# Side-chain swaps in a minibinder against a pyruvate/ketoisovalerate oxidoreductase domain

A binder at this site had to satisfy the backbone hydrogen-bonding groups of a β-strand while accommodating a nearby helix on which hydrophobic and charged side chains lie close together. The target was a pyruvate/ketoisovalerate oxidoreductase catalytic domain-containing protein from Bacteria candidate phyla. All structures and binding effects described here were computed, and none was tested experimentally.

Target sequence: MNKNFNIVILGVGGQGLMTLLRVLSEAAFANGLDVKTSELHGLSQRGGSVSVYIRFGDKVWSPLAPQGQADLIIALEQQEALNGLYFANKETVFLVNQYETPTLAQSANQAEIEAELRKITEKVNFLPASELCQKQLANEVVSGVYLLGYALNNGYLPLKKETVIEAIKKTMPEKYQDLNIKALSLP

Starting binder, 65 residues: MDFEEFKKEFAEKMKTKKVPNFEDESWDEEQQLVRIYLKNGITAIYFADKYTMDELVEEATEASK

The predicted pose of the binder on its target:
């Protein structure tokens, strides 16, 4: 029985969610997989939450983001991780970037966020991806690609790293390719 | 077929479909994709360079039913 692999990426506008969606879709297509993708309408008009959903496998019947079926959830900042609970089940892996868009207030601290996620799954990973990308590459904006690299190295994403590198080369402007390949390889 | 002709043909073919959940579409030429906005708040995304016209119309139709 074949199974689809379901990925949710959570963040806010400007954090590169569409870039990650394109890279993952290209990599899955290069492996001969069927791919369906979608995004969820945010309620906020500016700087609001954005979610994208990627499904791939031998045959994907719907681009819909069904409740409780995510295999991997990548949150590009901590506060957005709680929006992933709807999609999570006990086997879901969370990769949460320890980053917060500067605001006057936060709805929860990291410990509170982690506690909520762990009510659903034990597979919760908080990672200083933005900090490491800034420190090592002078560019915190590639933290999403760092998280993909972490997923690949830990077996959380059933794609080959080489296929993802080729997807970066195929989908990104040449001047950004080396930086993103470094980010993918940093974890 | 150039990108403007592709968009026009897609729109014409979609007019023949009964798609009650379809709200709107938009195209991103740089990324070669179409967004299909659905009335339930979901936006289906299709990379146009990965589909024939007929495949794309079928995908958008099924998503919009």
């Amino acid at each position: 029985m074949n199974k689809n692999f379901n990925i949710v990426i959570l963040g806010v506008g400007g954090q590169g969610l569409m870039t990650l969606l394109r890279v993952l879709s290209e990599a899955a297509f290069a492996n001969g997989l069927d791919v369906k993708t979608s995004e969820l309408h945010g309620l906020s008009q500016r700087g609001g939450s954005v979610s994208v959903y990627i499904r791939f496998g031998d045959k994907v019947w719907s681009p819909l983001a069904p409740q409780g079926q995510a295999d991997l959830i990548i949150a590009l900042e901590q506060q957005e991780a709680l929006n992933g609970l709807y999609f999570a089940n006990k086997e879901t892996v969370f990769l949460v970037n320890q980053y917060e868009t500067p605001t006057l207030a936060q709805s929860a601290n990291q410990a509170e966020i982690e506690a909520e996620l762990r009510k659903i799954t034990e597979k919760v990973n908080f990672l200083p991806a933005s900090e490491l990308c800034q420190k090592q590459l002078a560019n915190e904006v590639v933290s999403g690609v760092y998280l993909l690299g972490y997923a690949l190295n830990n077996g959380y994403l059933p794609l080959k790293k080489e296929t993802v590198i080729e997807a970066i080369k195929k989908t990104m402007p040449e001047k950004y390719q080396d930086l993103n390949i470094k980010a993918l390889s940093l974890p | 077929m150039d990108f403007e002709e592709f968009k026009k043909e897609f729109a014409e073919k979609m007019k023949t479909k009964k798609v009650p959940n379809f709200e709107d579409e938009s195209w991103d030429e740089e990324q070669q994709l179409v967004r299909i906005y659905l009335k339930n708040g979901i936006t289906a995304i299709y990379f146009a360079d990965k589909y024939t016209m007929d495949e794309l119309v079928e995908e958008a139709t099924e998503a919009s039913k």

In the starting model, binder strand 3 paired with the target strand, with T43 and I45 making backbone hydrogen bonds to target E39 and T37, respectively. Binder F47 and the following loop faced the target helix. Each variant was made from, and compared with, the current lead, initially the starting binder.

## Q31D, I42D and E59L

These three swaps together were predicted to weaken binding. On strand 3, I42 had rested against target L40 and L64, whereas aspartate reached only L64. On helix 2, L59 still touched target K36 but could not form the glutamate's salt bridge. Loop residue 31 kept its backbone hydrogen bond to target R22. Either the charge beside a leucine or the missing ion pair may have been responsible.

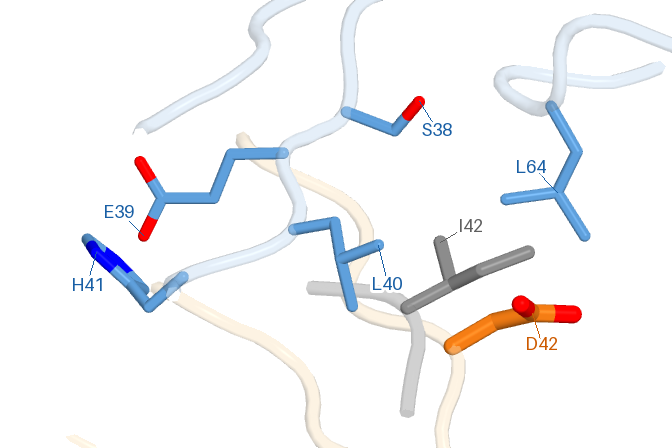
Binder swap I42D near target L40 and L64, with the old side chain in gray, the new one in orange and target residues in blue. These views use one predicted model apiece and draw its polar contacts as dashes; some don't hold up in repeat predictions, and the text doesn't count them.

## A44V, F47T and E59A

This combination gave a large predicted loss. Previously, binder A44 had contacted target P63, F47 had lain across target L21, R22 and S25, and E59 had paired with target K36. The variant could not be placed reliably on the target, and no single swap could be blamed.

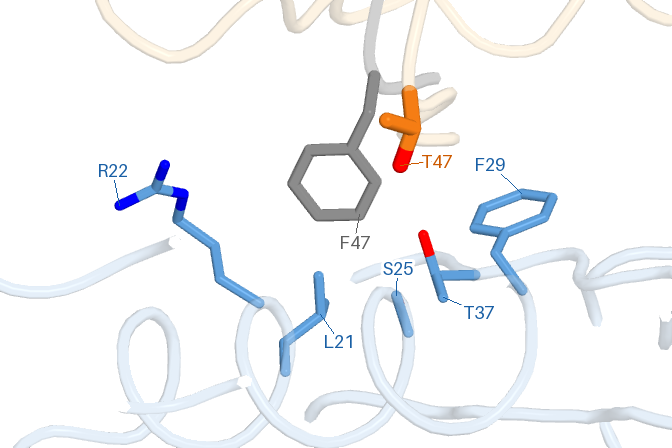
Binder swap F47T with target L21, R22, S25, F29 and T37.

## F6M

F6M was predicted to strengthen binding, and the variant became the current lead. Neither side chain at this helix 1 position made lasting contact with the target. Elsewhere, binder R35, F47 and Y51 gained packing against target E39, M18 and F29, respectively. An adjustment within the binder's fold may therefore have reached the interface indirectly.

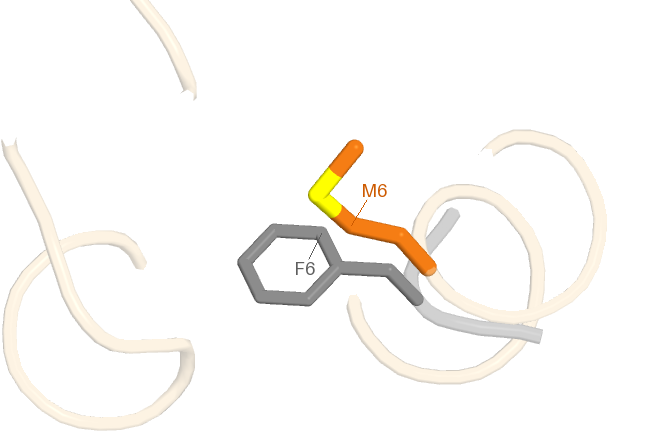
Binder swap F6M, with no target residue near enough to be drawn.

## F47A

A large predicted loss followed this single swap on strand 3. The phenyl ring had covered target M18, L21, R22 and S25, while alanine only grazed target F29. The result suggested that a large hydrophobic side chain was needed to reach across this face of the helix.

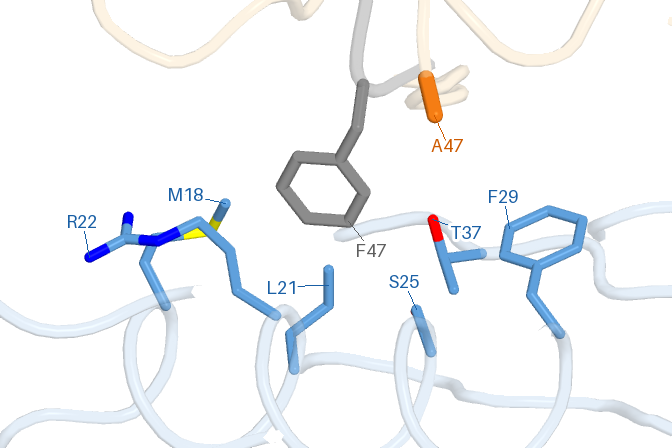
Binder swap F47A with target M18, L21, R22, S25 and F29.

## Q31F

Predicted binding was essentially unchanged by Q31F, and the swap was not retained. Like glutamine, phenylalanine hydrogen-bonded to target R22 through the backbone, an interaction that requires no particular side chain.

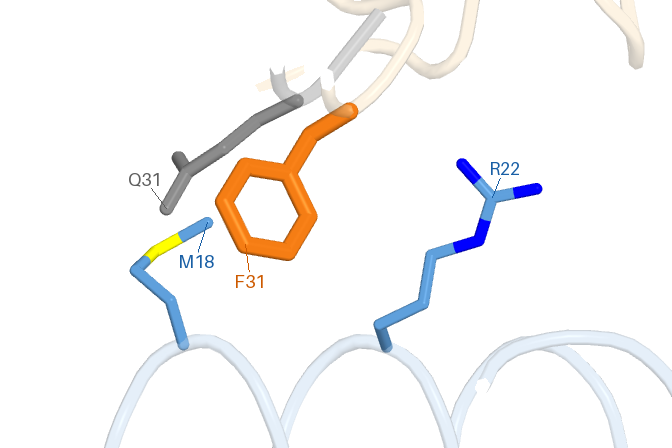
Binder swap Q31F beside target M18 and R22.

## I42E, T43I and E59Q

The variant showed a predicted loss. Binder E42 kept the contacts with target L40 and L64, but set a carboxylate against those nonpolar residues. Binder I43 preserved threonine's backbone pairing and packing with target E39, and Q59 touched target K36 without a salt bridge. As in the first variant, the acid at position 42 and the lost ion pair were both plausible causes.

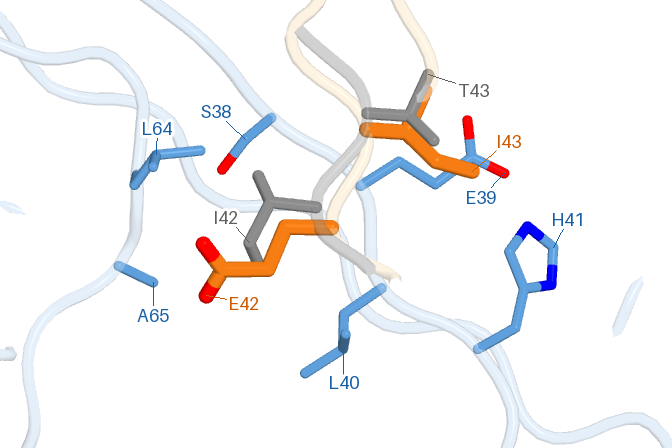
Binder swaps I42E and T43I with target E39, L40, H41 and L64.

## T43R

T43R left predicted binding about the same, so the current lead stood. Arginine kept the backbone pairing with target E39 and added a salt bridge to it, along with packing and a hydrogen bond to target H41. The cost of desolvating and ordering a long, charged side chain may have offset these additions.

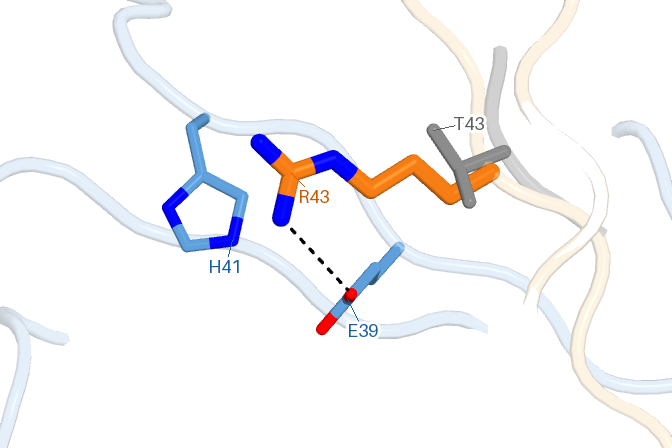
Binder swap T43R beside target E39 and H41.

## G41K and A44D

These strand 3 swaps were predicted to weaken binding greatly. Binder G41 had only brushed target E39 and L40, and A44 had sat against target P63. No dependable model of the new complex emerged. Larger, charged side chains may have fitted poorly where the chains approached closely, although the two effects were not separated.

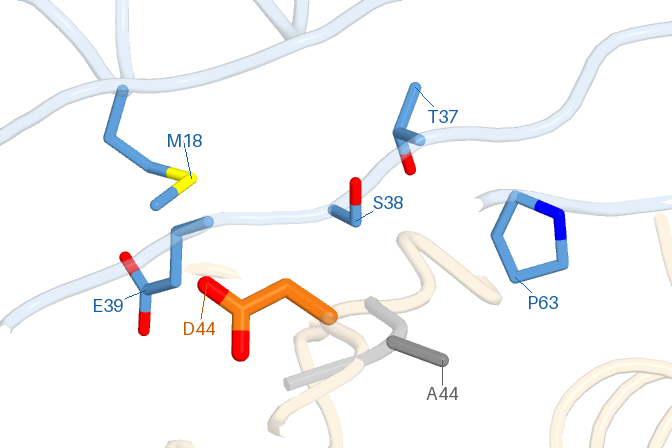
Binder swap A44D, overlaid on the earlier design's pose, with target T37, S38, E39 and P63.

## Q31F and I42M

The pair made no appreciable difference to predicted binding and was set aside. Binder F31 again kept the backbone bond to target R22. Binder M42 preserved the contacts with target L40 and L64 and also reached target Y53. This tolerance was consistent with a nonpolar patch that accepted more than one hydrophobic shape.

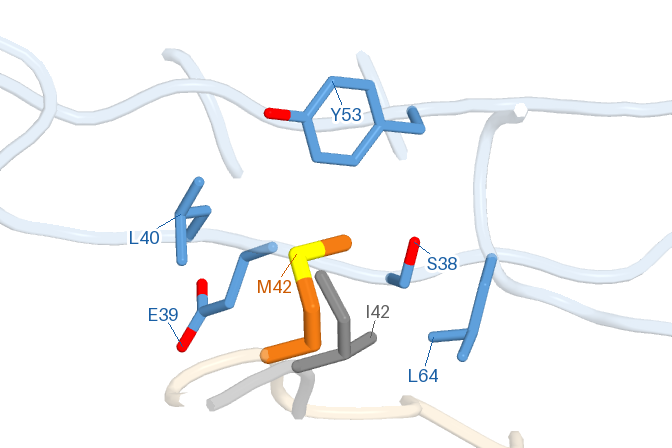
Binder swap I42M with target L40, Y53 and L64.

## L33I and R35A

Together, these strand 2 swaps produced a large predicted loss. Binder L33 had touched target M18, and R35 had both packed against target E39 and formed a salt bridge with it. The variant's position on the target was uncertain. Removing the ion pair was a plausible cause, but β-branching at position 33 could also have contributed.

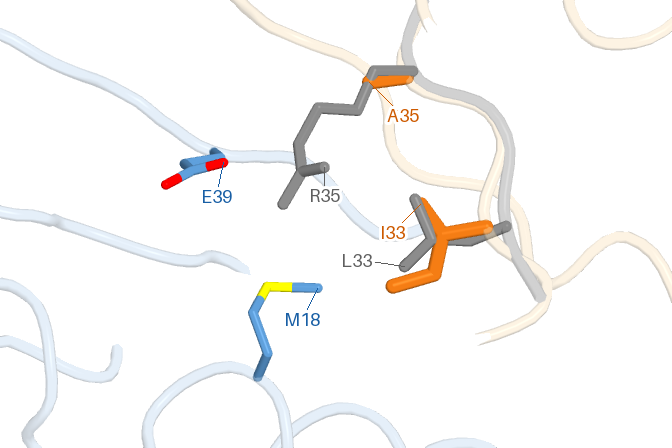
Binder swaps R35A and L33I with target M18 and E39.

## D49F

On its own, D49F was predicted to weaken binding sharply. The loop aspartate had formed a salt bridge with target R22, despite lying near the like charge of target E26. With phenylalanine, the model settled on no convincing arrangement. The aspartate probably mattered for its ion pair, for the shape of the loop, or for both.

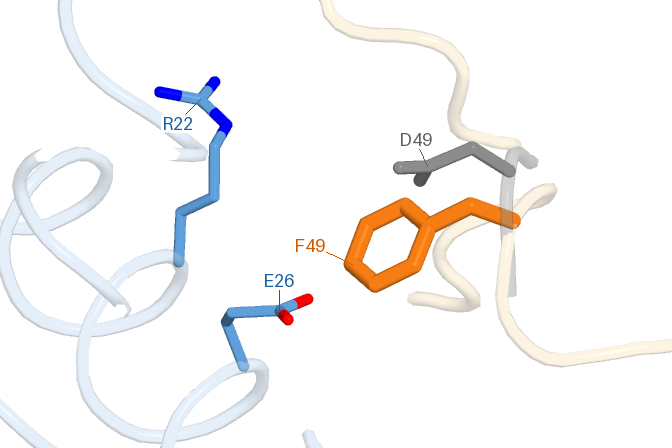
Binder swap D49F beside target R22 and E26.

## A63W

A predicted loss accompanied A63W on helix 2. Alanine had contacted target P63, and tryptophan extended that contact to target W61 and S62. However, binder A44 lost its packing against target P63, as did I42 against target L40. The bulky indole may have made its new contacts at the expense of strand 3.

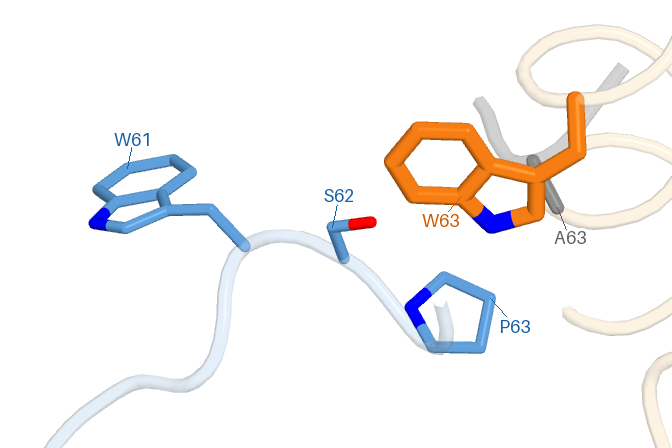
Binder swap A63W with target W61, S62 and P63.

## E59I

E59I was predicted to weaken binding. Isoleucine removed a like-charge approach to target D34, but replaced the salt bridge to target K36 with simple packing. Binder R35, I42 and I45 also lost some packing. Every variant lacking E59 had fared worse, and this isolated swap supported the inference that the ion pair was useful.

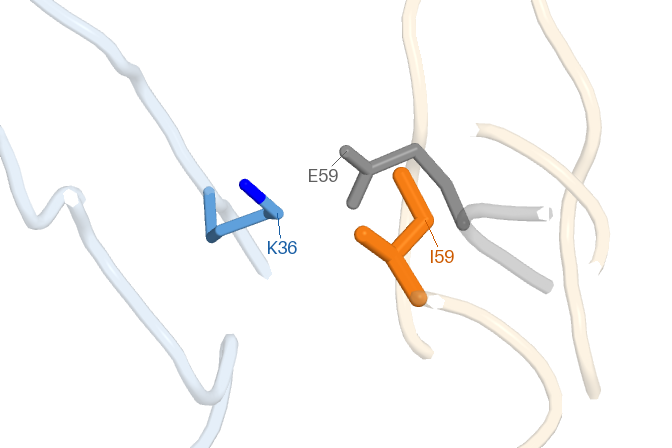
Binder swap E59I beside target K36.

## Q31F, T43I and A63V

This combination brought a predicted gain and became the current lead. Binder F31 now lay against target M18 and R22 while keeping its backbone bond. Binder I43 retained the pairing with target E39, and V63 remained on target P63. Modest additions of nonpolar surface may have improved the fit. No swap could take sole credit, since Q31F alone had been neutral and the other two were never tried singly.

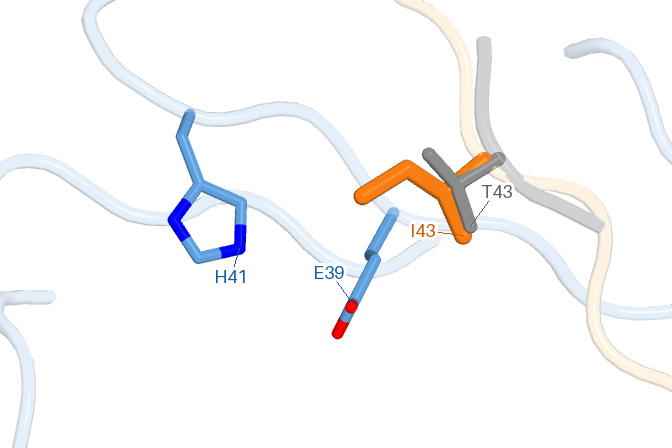
Binder swap T43I beside target E39 and H41.

## Y46L and K50E

The predicted loss from these swaps was large. On strand 3, Y46 had made glancing contact with target P63, and leucine made no persistent contact. In the loop, K50 had formed a salt bridge with target E26, although it lay near target R22 and K170. Glutamate still touched target F29 but faced E26 with a like charge. That reversal offered a likely explanation, though losing the tyrosine might also have disturbed the binder's fold.

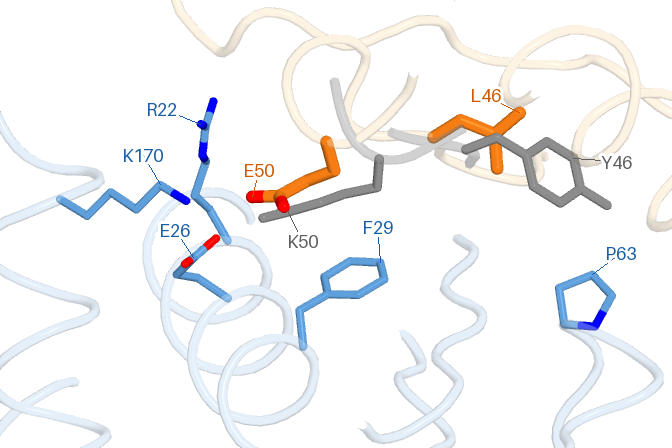
Binder swaps K50E and Y46L with target R22, E26, F29, P63 and K170.

## V19P and M53L

These two swaps were predicted to strengthen binding, and both passed into the current lead. Neither loop position 19 nor helix 2 position 53 consistently touched the target before or after, so contacts did not explain the gain. A stiffer loop or better internal packing was possible.

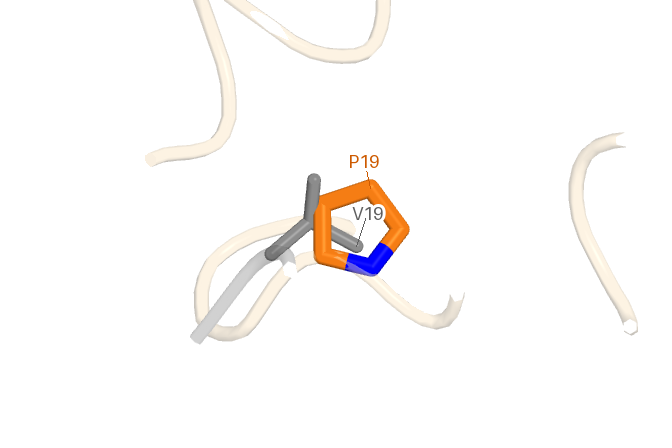
Binder swap V19P, with no target residue within drawing range.

## I45Q and F47P

This variant incurred a large predicted loss. Binder I45 had packed against target M18, T37, S38 and E39. Glutamine kept the backbone pairing with target T37 and hydrogen-bonded to target E39, but packed only against the latter. Binder F47 had spanned target L21, R22, S25, F29 and T37, of which proline reached only F29. Lost hydrophobic coverage probably contributed, and proline, which lacks an amide hydrogen, may also have distorted the strand.

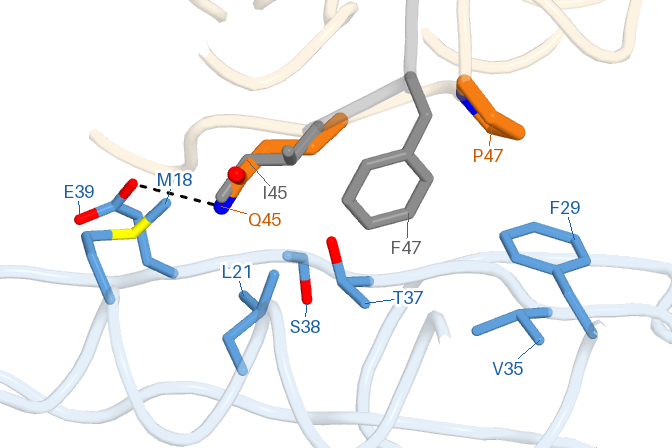
Binder swaps I45Q and F47P with target M18, L21, F29, T37 and E39.

## The final design: F6M, V19P, Q31F, T43I, M53L and A63V

The best design carried these six swaps, with a confidently modeled interface and a large predicted gain over the start.

Final sequence: MDFEEMKKEFAEKMKTKKPPNFEDESWDEEFQLVRIYLKNGIIAIYFADKYTLDELVEEATEVSK

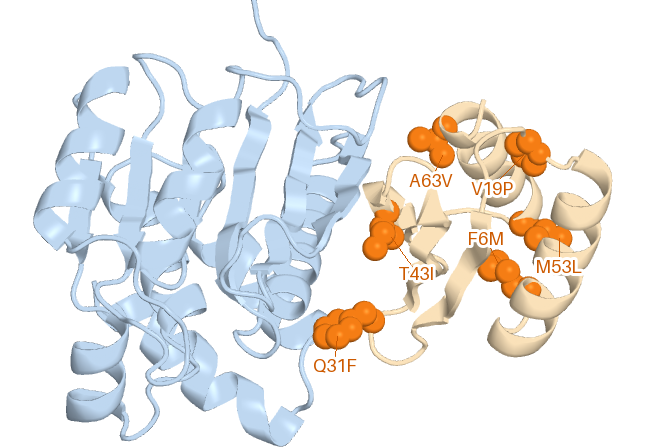
The final complex, with the target in pale blue, the binder in pale orange and side chains that differ from the start as orange spheres.

The predictions favored a binder strand paired with target T37 and E39 through positions 45 and 43, with hydrophobic I45 and a large ring at 47 covering the adjoining surface. Around this core, they favored complementary charges, with binder R35, D49, K50 and E59 opposite target E39, R22, E26 and K36, respectively. Among these positions, single swaps supported F47, D49 and E59, while the preferences for I45, R35 and K50 rested on combined swaps.

Binder position 42 accepted isoleucine or methionine, position 43 tolerated varied chemistry, and position 31 accommodated phenylalanine. Changes away from the interface also gave predicted gains. The predictions argued against shrinking F47, removing or reversing the paired charges, and placing tryptophan rather than alanine or valine at 63. More tentatively, they disfavored acids at 42 and larger or charged side chains at 41 and 44.